# Tuning an antibody Fv against a Chromobacterium DUF4440 protein

Target, a DUF4440 domain-containing protein from Chromobacterium: MEDTDRLYRHLIDKEAALLTKAIRRDVAMLDRMIADDFLEFGASGTAFGKREVLQQLPAAEDGPAIHAQDFQARRLGEDVVQITFKSVRAPASSAPRYTLRSSIWRRRDNAWQMVFHQGTVTEPFAVV

Starting Fv: VH: EVQLVESGGGLVQPGGSLKLSCAASGFTFSSYAMNWVRQAPGKGLEWVARILTPVFDFDTYYADSVKDRFTISRDDSKNTAYLQMNNLKTEDTAVYYCARGPSPTRPGIAYWGQGTLVTVSS VL: QTVVTQEPSLTVSPGGTVTLTCGSSTGAVTDDNYPNWVQQKPGQAPRGLIGSTSNRISGTPARFSGSLLGGKAALTLSGVQPEDEAEYYCLLNYDGVWVFGGGTKLTVL

Co-folded model of the target and the binder:
Amino acid sequence: MEDTDRLYRHLIDKEAALLTKAIRRDVAMLDRMIADDFLEFGASGTAFGKREVLQQLPAAEDGPAIHAQDFQARRLGEDVVQITFKSVRAPASSAPRYTLRSSIWRRRDNAWQMVFHQGTVTEPFAVV
Amino acid sequence: EVQLVESGGGLVQPGGSLKLSCAASGFTFSSYAMNWVRQAPGKGLEWVARILTPVFDFDTYYADSVKDRFTISRDDSKNTAYLQMNNLKTEDTAVYYCARGPSPTRPGIAYWGQGTLVTVSS
Amino acid sequence: QTVVTQEPSLTVSPGGTVTLTCGSSTGAVTDDNYPNWVQQKPGQAPRGLIGSTSNRISGTPARFSGSLLGGKAALTLSGVQPEDEAEYYCLLNYDGVWVFGGGTKLTVL
Repeated sequence: MEDTDRLYRHLIDKEAALLTKAIRRDVAMLDRMIADDFLEFGASGTAFGKREVLQQLPAAEDGPAIHAQDFQARRLGEDVVQITFKSVRAPASSAPRYTLRSSIWRRRDNAWQMVFHQGTVTEPFAVV
Repeated sequence: EVQLVESGGGLVQPGGSLKLSCAASGFTFSSYAMNWVRQAPGKGLEWVARILTPVFDFDTYYADSVKDRFTISRDDSKNTAYLQMNNLKTEDTAVYYCARGPSPTRPGIAYWGQGTLVTVSS
Repeated sequence: QTVVTQEPSLTVSPGGTVTLTCGSSTGAVTDDNYPNWVQQKPGQAPRGLIGSTSNRISGTPARFSGSLLGGKAALTLSGVQPEDEAEYYCLLNYDGVWVFGGGTKLTVL
């Protein structure tokens, strides 16, 4: 029970770190945190993998951080955890985009990596 | 040999609409943010809008002067960026340039098309 | 509202050295503003010269160099040629929004 709660906090912290500029600009860290067979279904309806992420996330521009809230984690198997959360990005020059997000984290060789991420555009929610 | 070719400019009355296109070639389109920049006759350059790549969920940015009237978009299957301009005003008269950043890893505005003229006049 | 300020005009002799500056109304210019420099000759489309403070865009002559100088972005032309007579714009990024300066008209005499 305590070990499971500690694991969930650890993986939620890793998920949140991937939203930060510091981690997005650290290619070696991205490579360690993202599985080679990673797949994302982006909120815009496109699909892409690890190659695109490593190539492009370091180019993240200085702007408002992506705000994330309502993190939940549940274990789907011994080596598989799903994380869900809500996010909002509100660039100064455009309307906010509200997104529901789901990630699958998988343990291999004592390392947890994100293997899947999906964003789905949703109606505005209360920001905490 | 990066190439950007704008089209869709023309004469329109105030309150009207136009849609500009930017056909891109010579690079992997989905790896680059795209921009629109305009230049009124005899004036300097004004950045108008930017759209990011699929990795950044096609996030958009607009200059305050066009916010809520203009919409930037892209169709990566056609290597084309667009600018939908609504409720046009005489101050929107300009040559409109499509432009690409310098690299996938750095923001900026480096490669330019030849531009298309939009004239808003009664 | 953010203003990006450039010298309206500068004059330099062929073979000379000139430095154009790009200041921000919000404070000192840093690498996090991603200073870019763009050249435009009369009747022509703009051409990118420098990105991210000092990175030469492909095809930019070596006599163009970019830097940060005294809280401003700077474009230095060393060994100026007659064909460098043009208008030079800088642009700065502010949280994803780009703002152009008013441009510097460089005259080579």

Binder residues are labelled heavy or light, and numbering runs sequentially along each chain. All structures and outcomes here are computed, not measured.

The site spans a helical stretch of the target from E52 to A60, the loop after it with acidic E61 and D62, strand residues T46, F48, R89 and R97, and a loop from P91 to S94. At the start, heavy CDR-H2 lies across the helix and strands, CDR-H3 meets target Q55 and E61, and the light chain reaches target R25 and D62. Each design is compared with the baseline, the best sequence so far.

## 1. Heavy R50→N

Relative to the baseline, heavy R50→N is predicted to weaken the association with the target. The CDR-H2 arginine forms a salt bridge with target E61, whereas the shorter, neutral asparagine finds no lasting partner. Other contacts shift, including a new salt bridge from light D32 to target R25, but they apparently do not make up for the lost charge pair. The starting Fv remains the baseline.

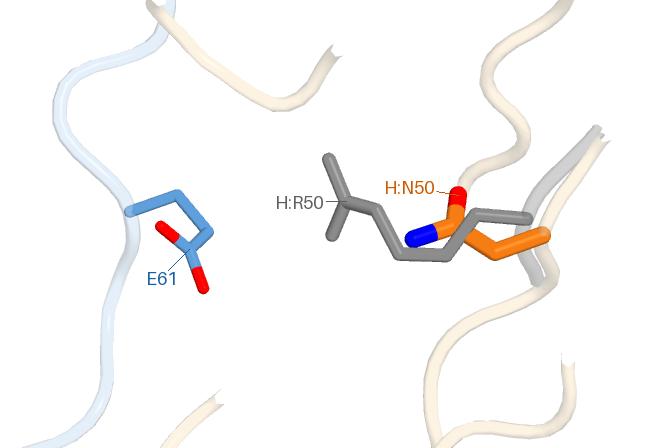
Heavy R50→N beside target E61, with the old side chain in gray, the new one in orange and the target in blue. The close-ups each come from a single predicted structure, whose polar contacts are dashed; the description keeps to bonds found in a majority of the models.

## 2. Heavy F56→A

For the heavy F56→A variant, predicted affinity rises sharply over the baseline. The CDR-H2 phenylalanine rests against target Q56, L57 and A60, while alanine only grazes A60. Around it, heavy L52 settles against target A60, heavy R50 switches its salt bridge from target E61 to D62, and heavy T60 gains a hydrogen bond to target S94. Some contact with target Q55 and Q56 is lost. The bulky ring may have kept the loop from seating well against the helix. This design becomes the baseline.

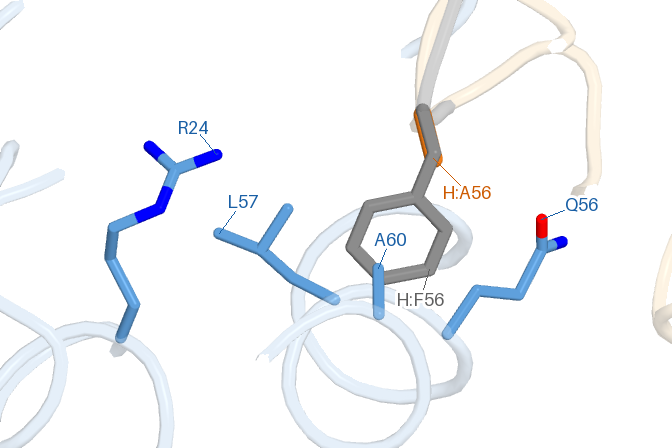
Heavy F56→A with target R24, Q56, L57 and A60.

## 3. Light D95→L

Once light D95→L is in the sequence, affinity is expected to be about the same. In CDR-L3, aspartate leans on target P64, and leucine merely brushes target K21, D62, G63 and P64. Since an acid and a hydrocarbon serve about equally, this side chain probably contributes little here. The baseline keeps light D95.

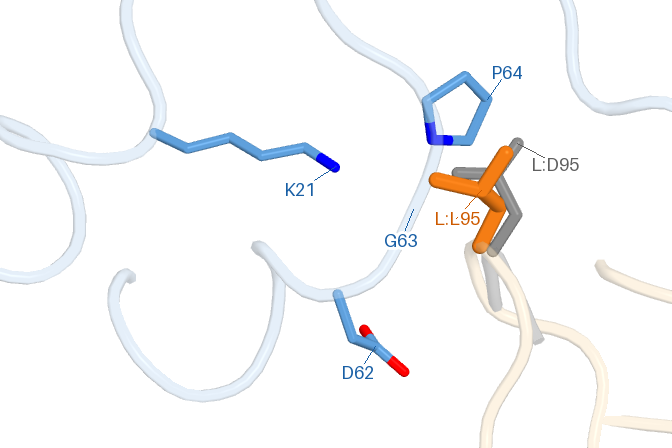
Light D95→L with target K21, D62, G63 and P64.

## 4. Light Y34→H

With light Y34→H, the modelled Fv appears to bind much less tightly. The CDR-L1 tyrosine lies against target D62, which the smaller histidine ring hardly reaches. Light D95 also loses its contact with target P64. The full tyrosine side chain seems to help support this target loop, and the change is dropped.

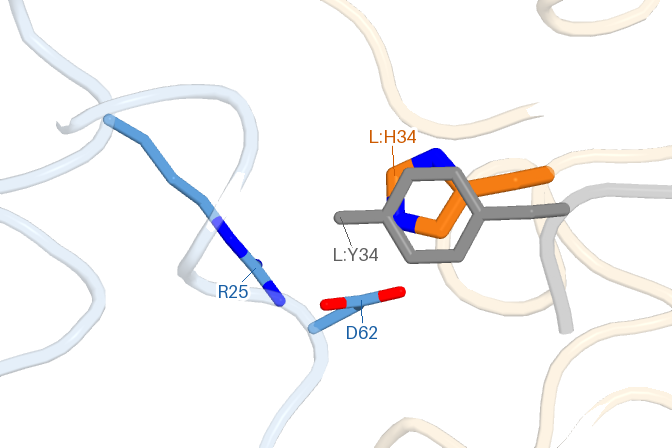
Light Y34→H with target R25 and D62.

## 5. Heavy T105→L

The heavy T105→L substitution is roughly neutral for predicted affinity. Both residues make the same backbone-to-backbone hydrogen bond from CDR-H3 to target A59. Leucine adds packing against target Q55 and P58, but the salt bridge between heavy D59 and target R89 disappears. Gain and loss may cancel, and the baseline stays as it is.

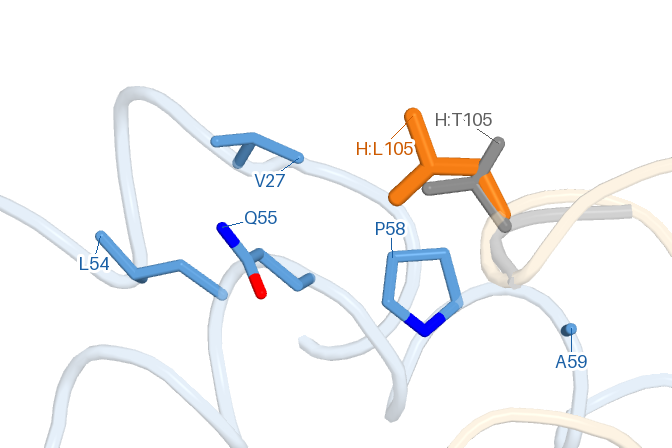
Heavy T105→L with target V27, L54, Q55, P58 and A59.

## 6. Heavy L52→I

Compared with the baseline, heavy L52→I weakens the computed association. Either side chain at this CDR-H2 position sits against target A60, so the contacts do not explain the difference. Isoleucine branches closer to the backbone and might fit the loop less comfortably. Leucine stays.

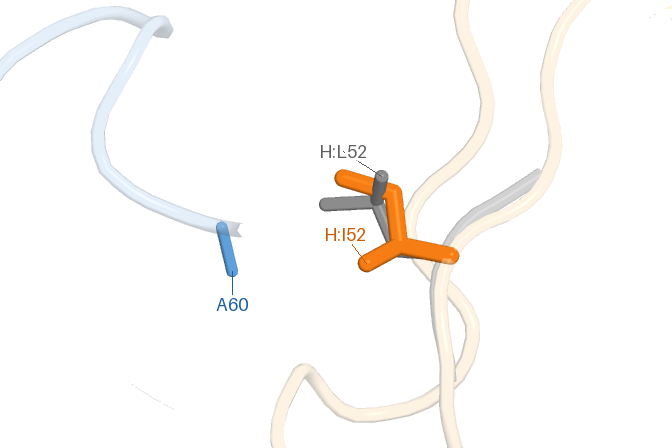
Heavy L52→I with target A60.

## 7. Heavy R50→W

For the heavy R50→W variant, predicted affinity falls far below the baseline. Arginine pairs with target D62, but with tryptophan the complex cannot be placed reliably, leaving no new contacts to interpret. Losing the positive charge beside an acidic loop is a likely cause, and the rigid ring may add crowding. The change is not kept.

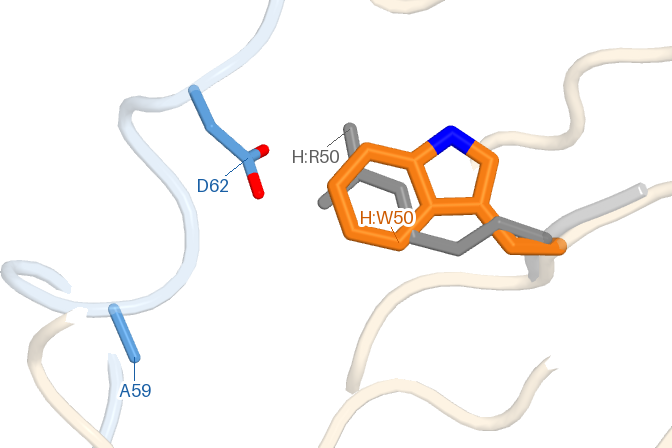
Heavy R50→W with target A59 and D62.

## 8. Heavy R50→S

Once heavy R50→S is in place, affinity is expected to be much lower. Serine has neither the reach nor the charge to replace the salt bridge with target D62, and again no trustworthy binding arrangement emerges. That a small residue fails as well as a large one points to the missing arginine chemistry more than to crowding. The baseline is unchanged.

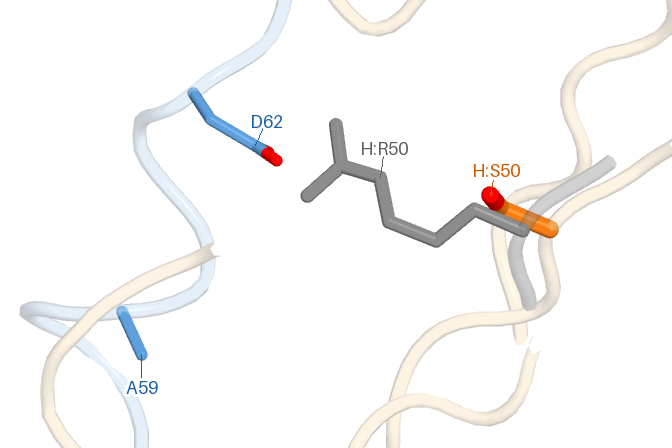
Heavy R50→S with target A59 and D62.

## 9. Heavy P104→R

With heavy P104→R, the Fv is predicted to bind less tightly. The CDR-H3 proline only skims target Q55, Q56 and A59. Arginine presses against Q55 and hydrogen bonds to it, yet heavy T60 loses a hydrogen bond to target S94. Proline restricts the backbone, so its value may lie in shaping the loop, something a new polar contact would not replace. Proline stays.

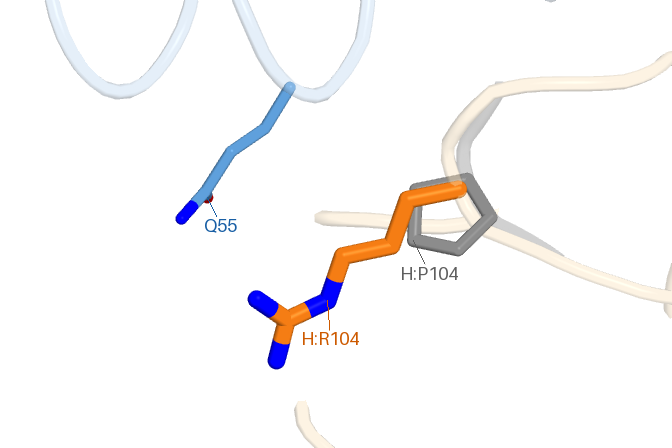
Heavy P104→R with target Q55.

## 10. Light Y34→R

The light Y34→R substitution greatly reduces predicted affinity. Arginine keeps the tyrosine's packing against target D62 and adds a salt bridge to it, but also brings positive charge close to target R25. Hydrogen bonds are lost from light N93 to target D62, heavy T105 to target A59 and heavy T60 to target S94. Repulsion and disturbed neighbours plausibly outweigh the new charge pair. As with histidine, the tyrosine's fit seems hard to reproduce, and the baseline retains it.

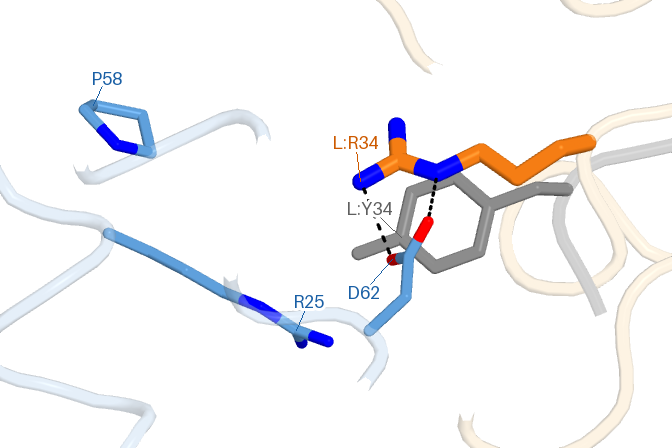
Light Y34→R with target R25, P58 and D62.

## 11. Heavy A56→R

Relative to the baseline, heavy A56→R weakens the modelled association. Arginine makes fuller contact with target A60 than alanine does, but heavy L52 loses its own hold there. The backbone of heavy P54 gains a hydrogen bond to target S44, while those from heavy T60 to target S94 and heavy T105 to target A59 are lost. Together with the phenylalanine result, this suggests that bulk here interferes with surrounding contacts. Alanine stays.

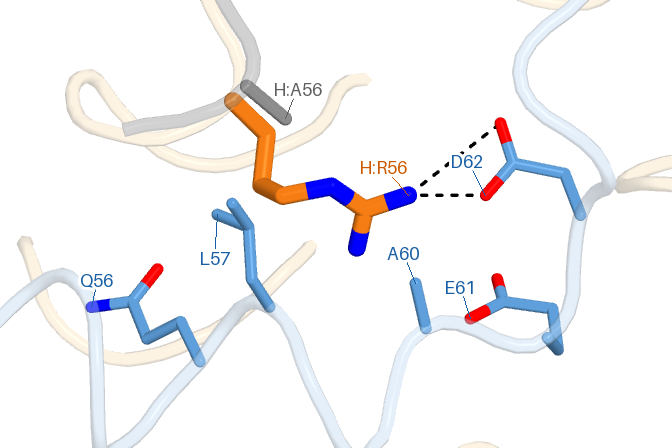
Heavy A56→R with target Q56, L57, A60, E61 and D62.

## 12. Light N93→D

For the light N93→D variant, computed affinity drops steeply. The CDR-L3 asparagine lies against target D62 and hydrogen bonds to it. The aspartate design gives no dependable model of the complex, so the explanation rests on chemistry. Aspartate has nearly the same shape, but it lacks the amide donor and would probably be repelled by D62. The change is dropped.

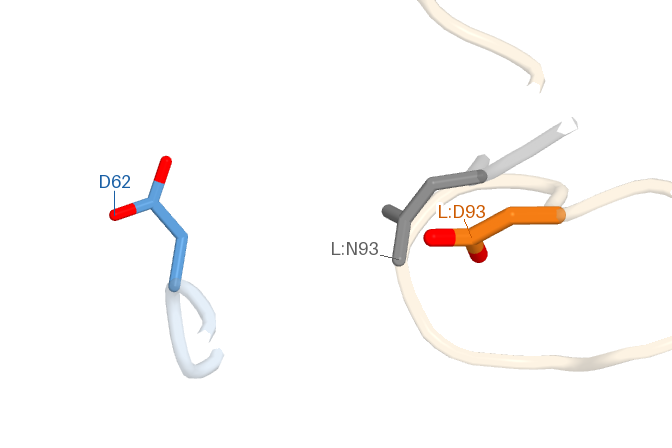
Light N93→D with target D62.

## 13. Heavy P54→Y

Once heavy P54→Y is in the sequence, affinity is expected to be higher. Proline at this CDR-H2 position contacts only target T46. Tyrosine extends across target T46, F48 and E52 and hydrogen bonds to target Q56. An aromatic ring with a polar tip appears to suit this patch, where a partly hydrophobic strand surface meets polar helix residues. This design, which also carries heavy A56, becomes the baseline.

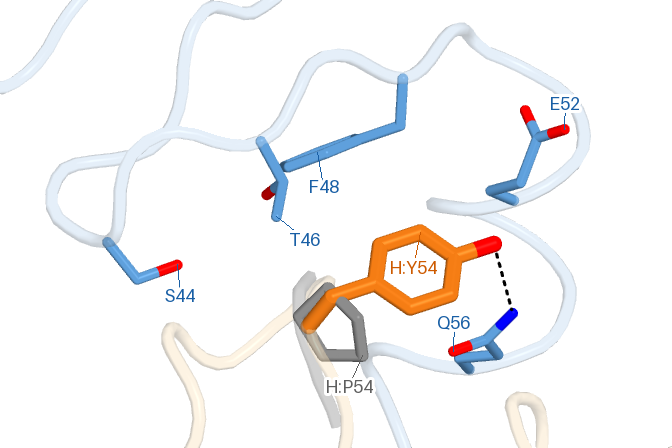
Heavy P54→Y with target S44, T46, F48, E52 and Q56.

## 14. Heavy T105→S

With heavy T105→S, the modelled Fv appears to bind more tightly. Serine keeps the backbone hydrogen bond to target A59 and gives up the contact that threonine makes with target Q55 in this baseline. Neighbouring heavy P104 now rests against Q55 instead. Leucine was neutral in an earlier baseline, so size alone is an unlikely explanation, though losing the methyl group may let CDR-H3 settle better. This design becomes the baseline.

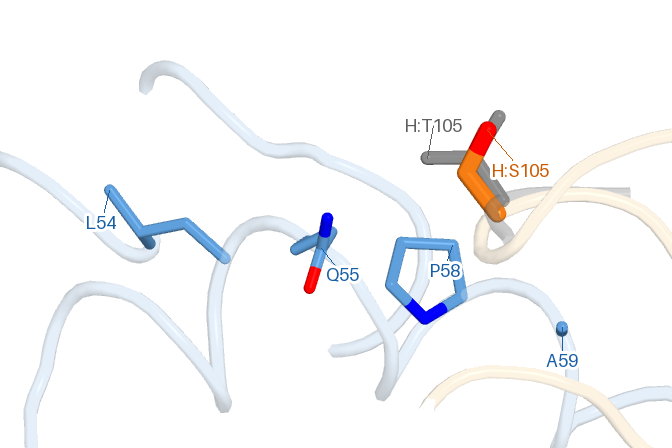
Heavy T105→S with target L54, Q55, P58 and A59.

## 15. Heavy R50→I

The heavy R50→I substitution strongly reduces predicted affinity. The salt bridge to target D62 vanishes, and isoleucine makes no persistent contact in its place. Heavy P107 also comes away from D62, and heavy T60 loses its hydrogen bonds to target S94. A regained salt bridge between heavy D59 and target R89 apparently cannot compensate. The baseline keeps the arginine.

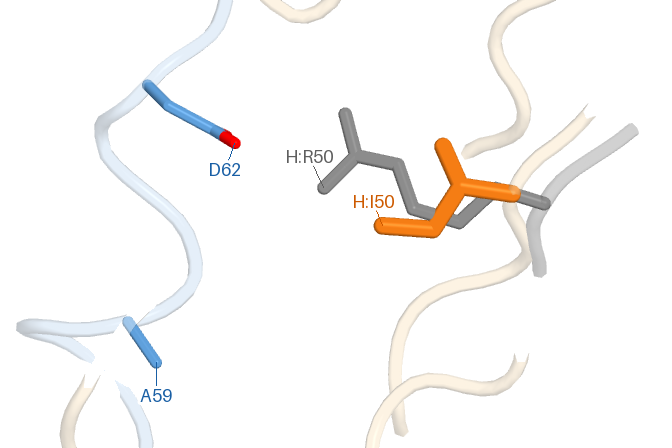
Heavy R50→I with target A59 and D62.

## The resulting Fv

The best overall is design 14, carrying heavy P54→Y, F56→A and T105→S with the light chain unchanged. It is predicted to bind far better than the starting Fv, and its interface is modelled with confidence.

Final sequence: VH: EVQLVESGGGLVQPGGSLKLSCAASGFTFSSYAMNWVRQAPGKGLEWVARILTYVADFDTYYADSVKDRFTISRDDSKNTAYLQMNNLKTEDTAVYYCARGPSPSRPGIAYWGQGTLVTVSS VL: QTVVTQEPSLTVSPGGTVTLTCGSSTGAVTDDNYPNWVQQKPGQAPRGLIGSTSNRISGTPARFSGSLLGGKAALTLSGVQPEDEAEYYCLLNYDGVWVFGGGTKLTVL

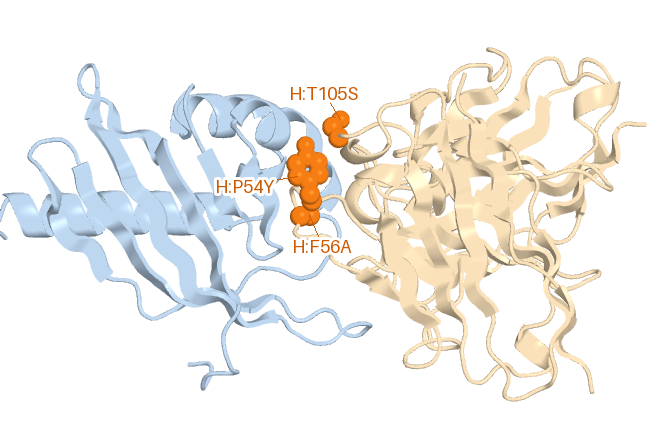
The whole final complex, with the target in pale blue, the Fv in pale orange and the side chains of heavy Y54, A56 and S105 as orange spheres.

## What this target wants from a binder

The predictions favor a precise setting for target D62: a long, positive side chain at heavy R50, a neutral hydrogen bond donor at light N93, and tyrosine at light Y34, which in the final model also hydrogen bonds to target R25. Every replacement tried at these positions lowers predicted affinity.

Along the target's helix and strands, they favor carefully placed bulk in CDR-H2. Aromatic heavy Y54 covers target T46, F48 and E52 alongside heavy V55, while small heavy A56 appears to leave room for heavy L52 against target A60. In CDR-H3, heavy P104 and S105 are preferred, meeting target Q55 and the backbone of A59. The final model also pairs acidic heavy D57 and D59 with target R97 and sets heavy framework residues against target P91 to S94, though no design tests those positions directly.

The changes to avoid, by these predictions, are removing the charge at heavy 50, placing an acid at light 93, putting histidine or arginine at light 34, and filling heavy 56 with a large side chain. Isoleucine at heavy 52 and arginine at heavy 104 are also disfavored. An added contact tends to help only when the surrounding contacts survive it.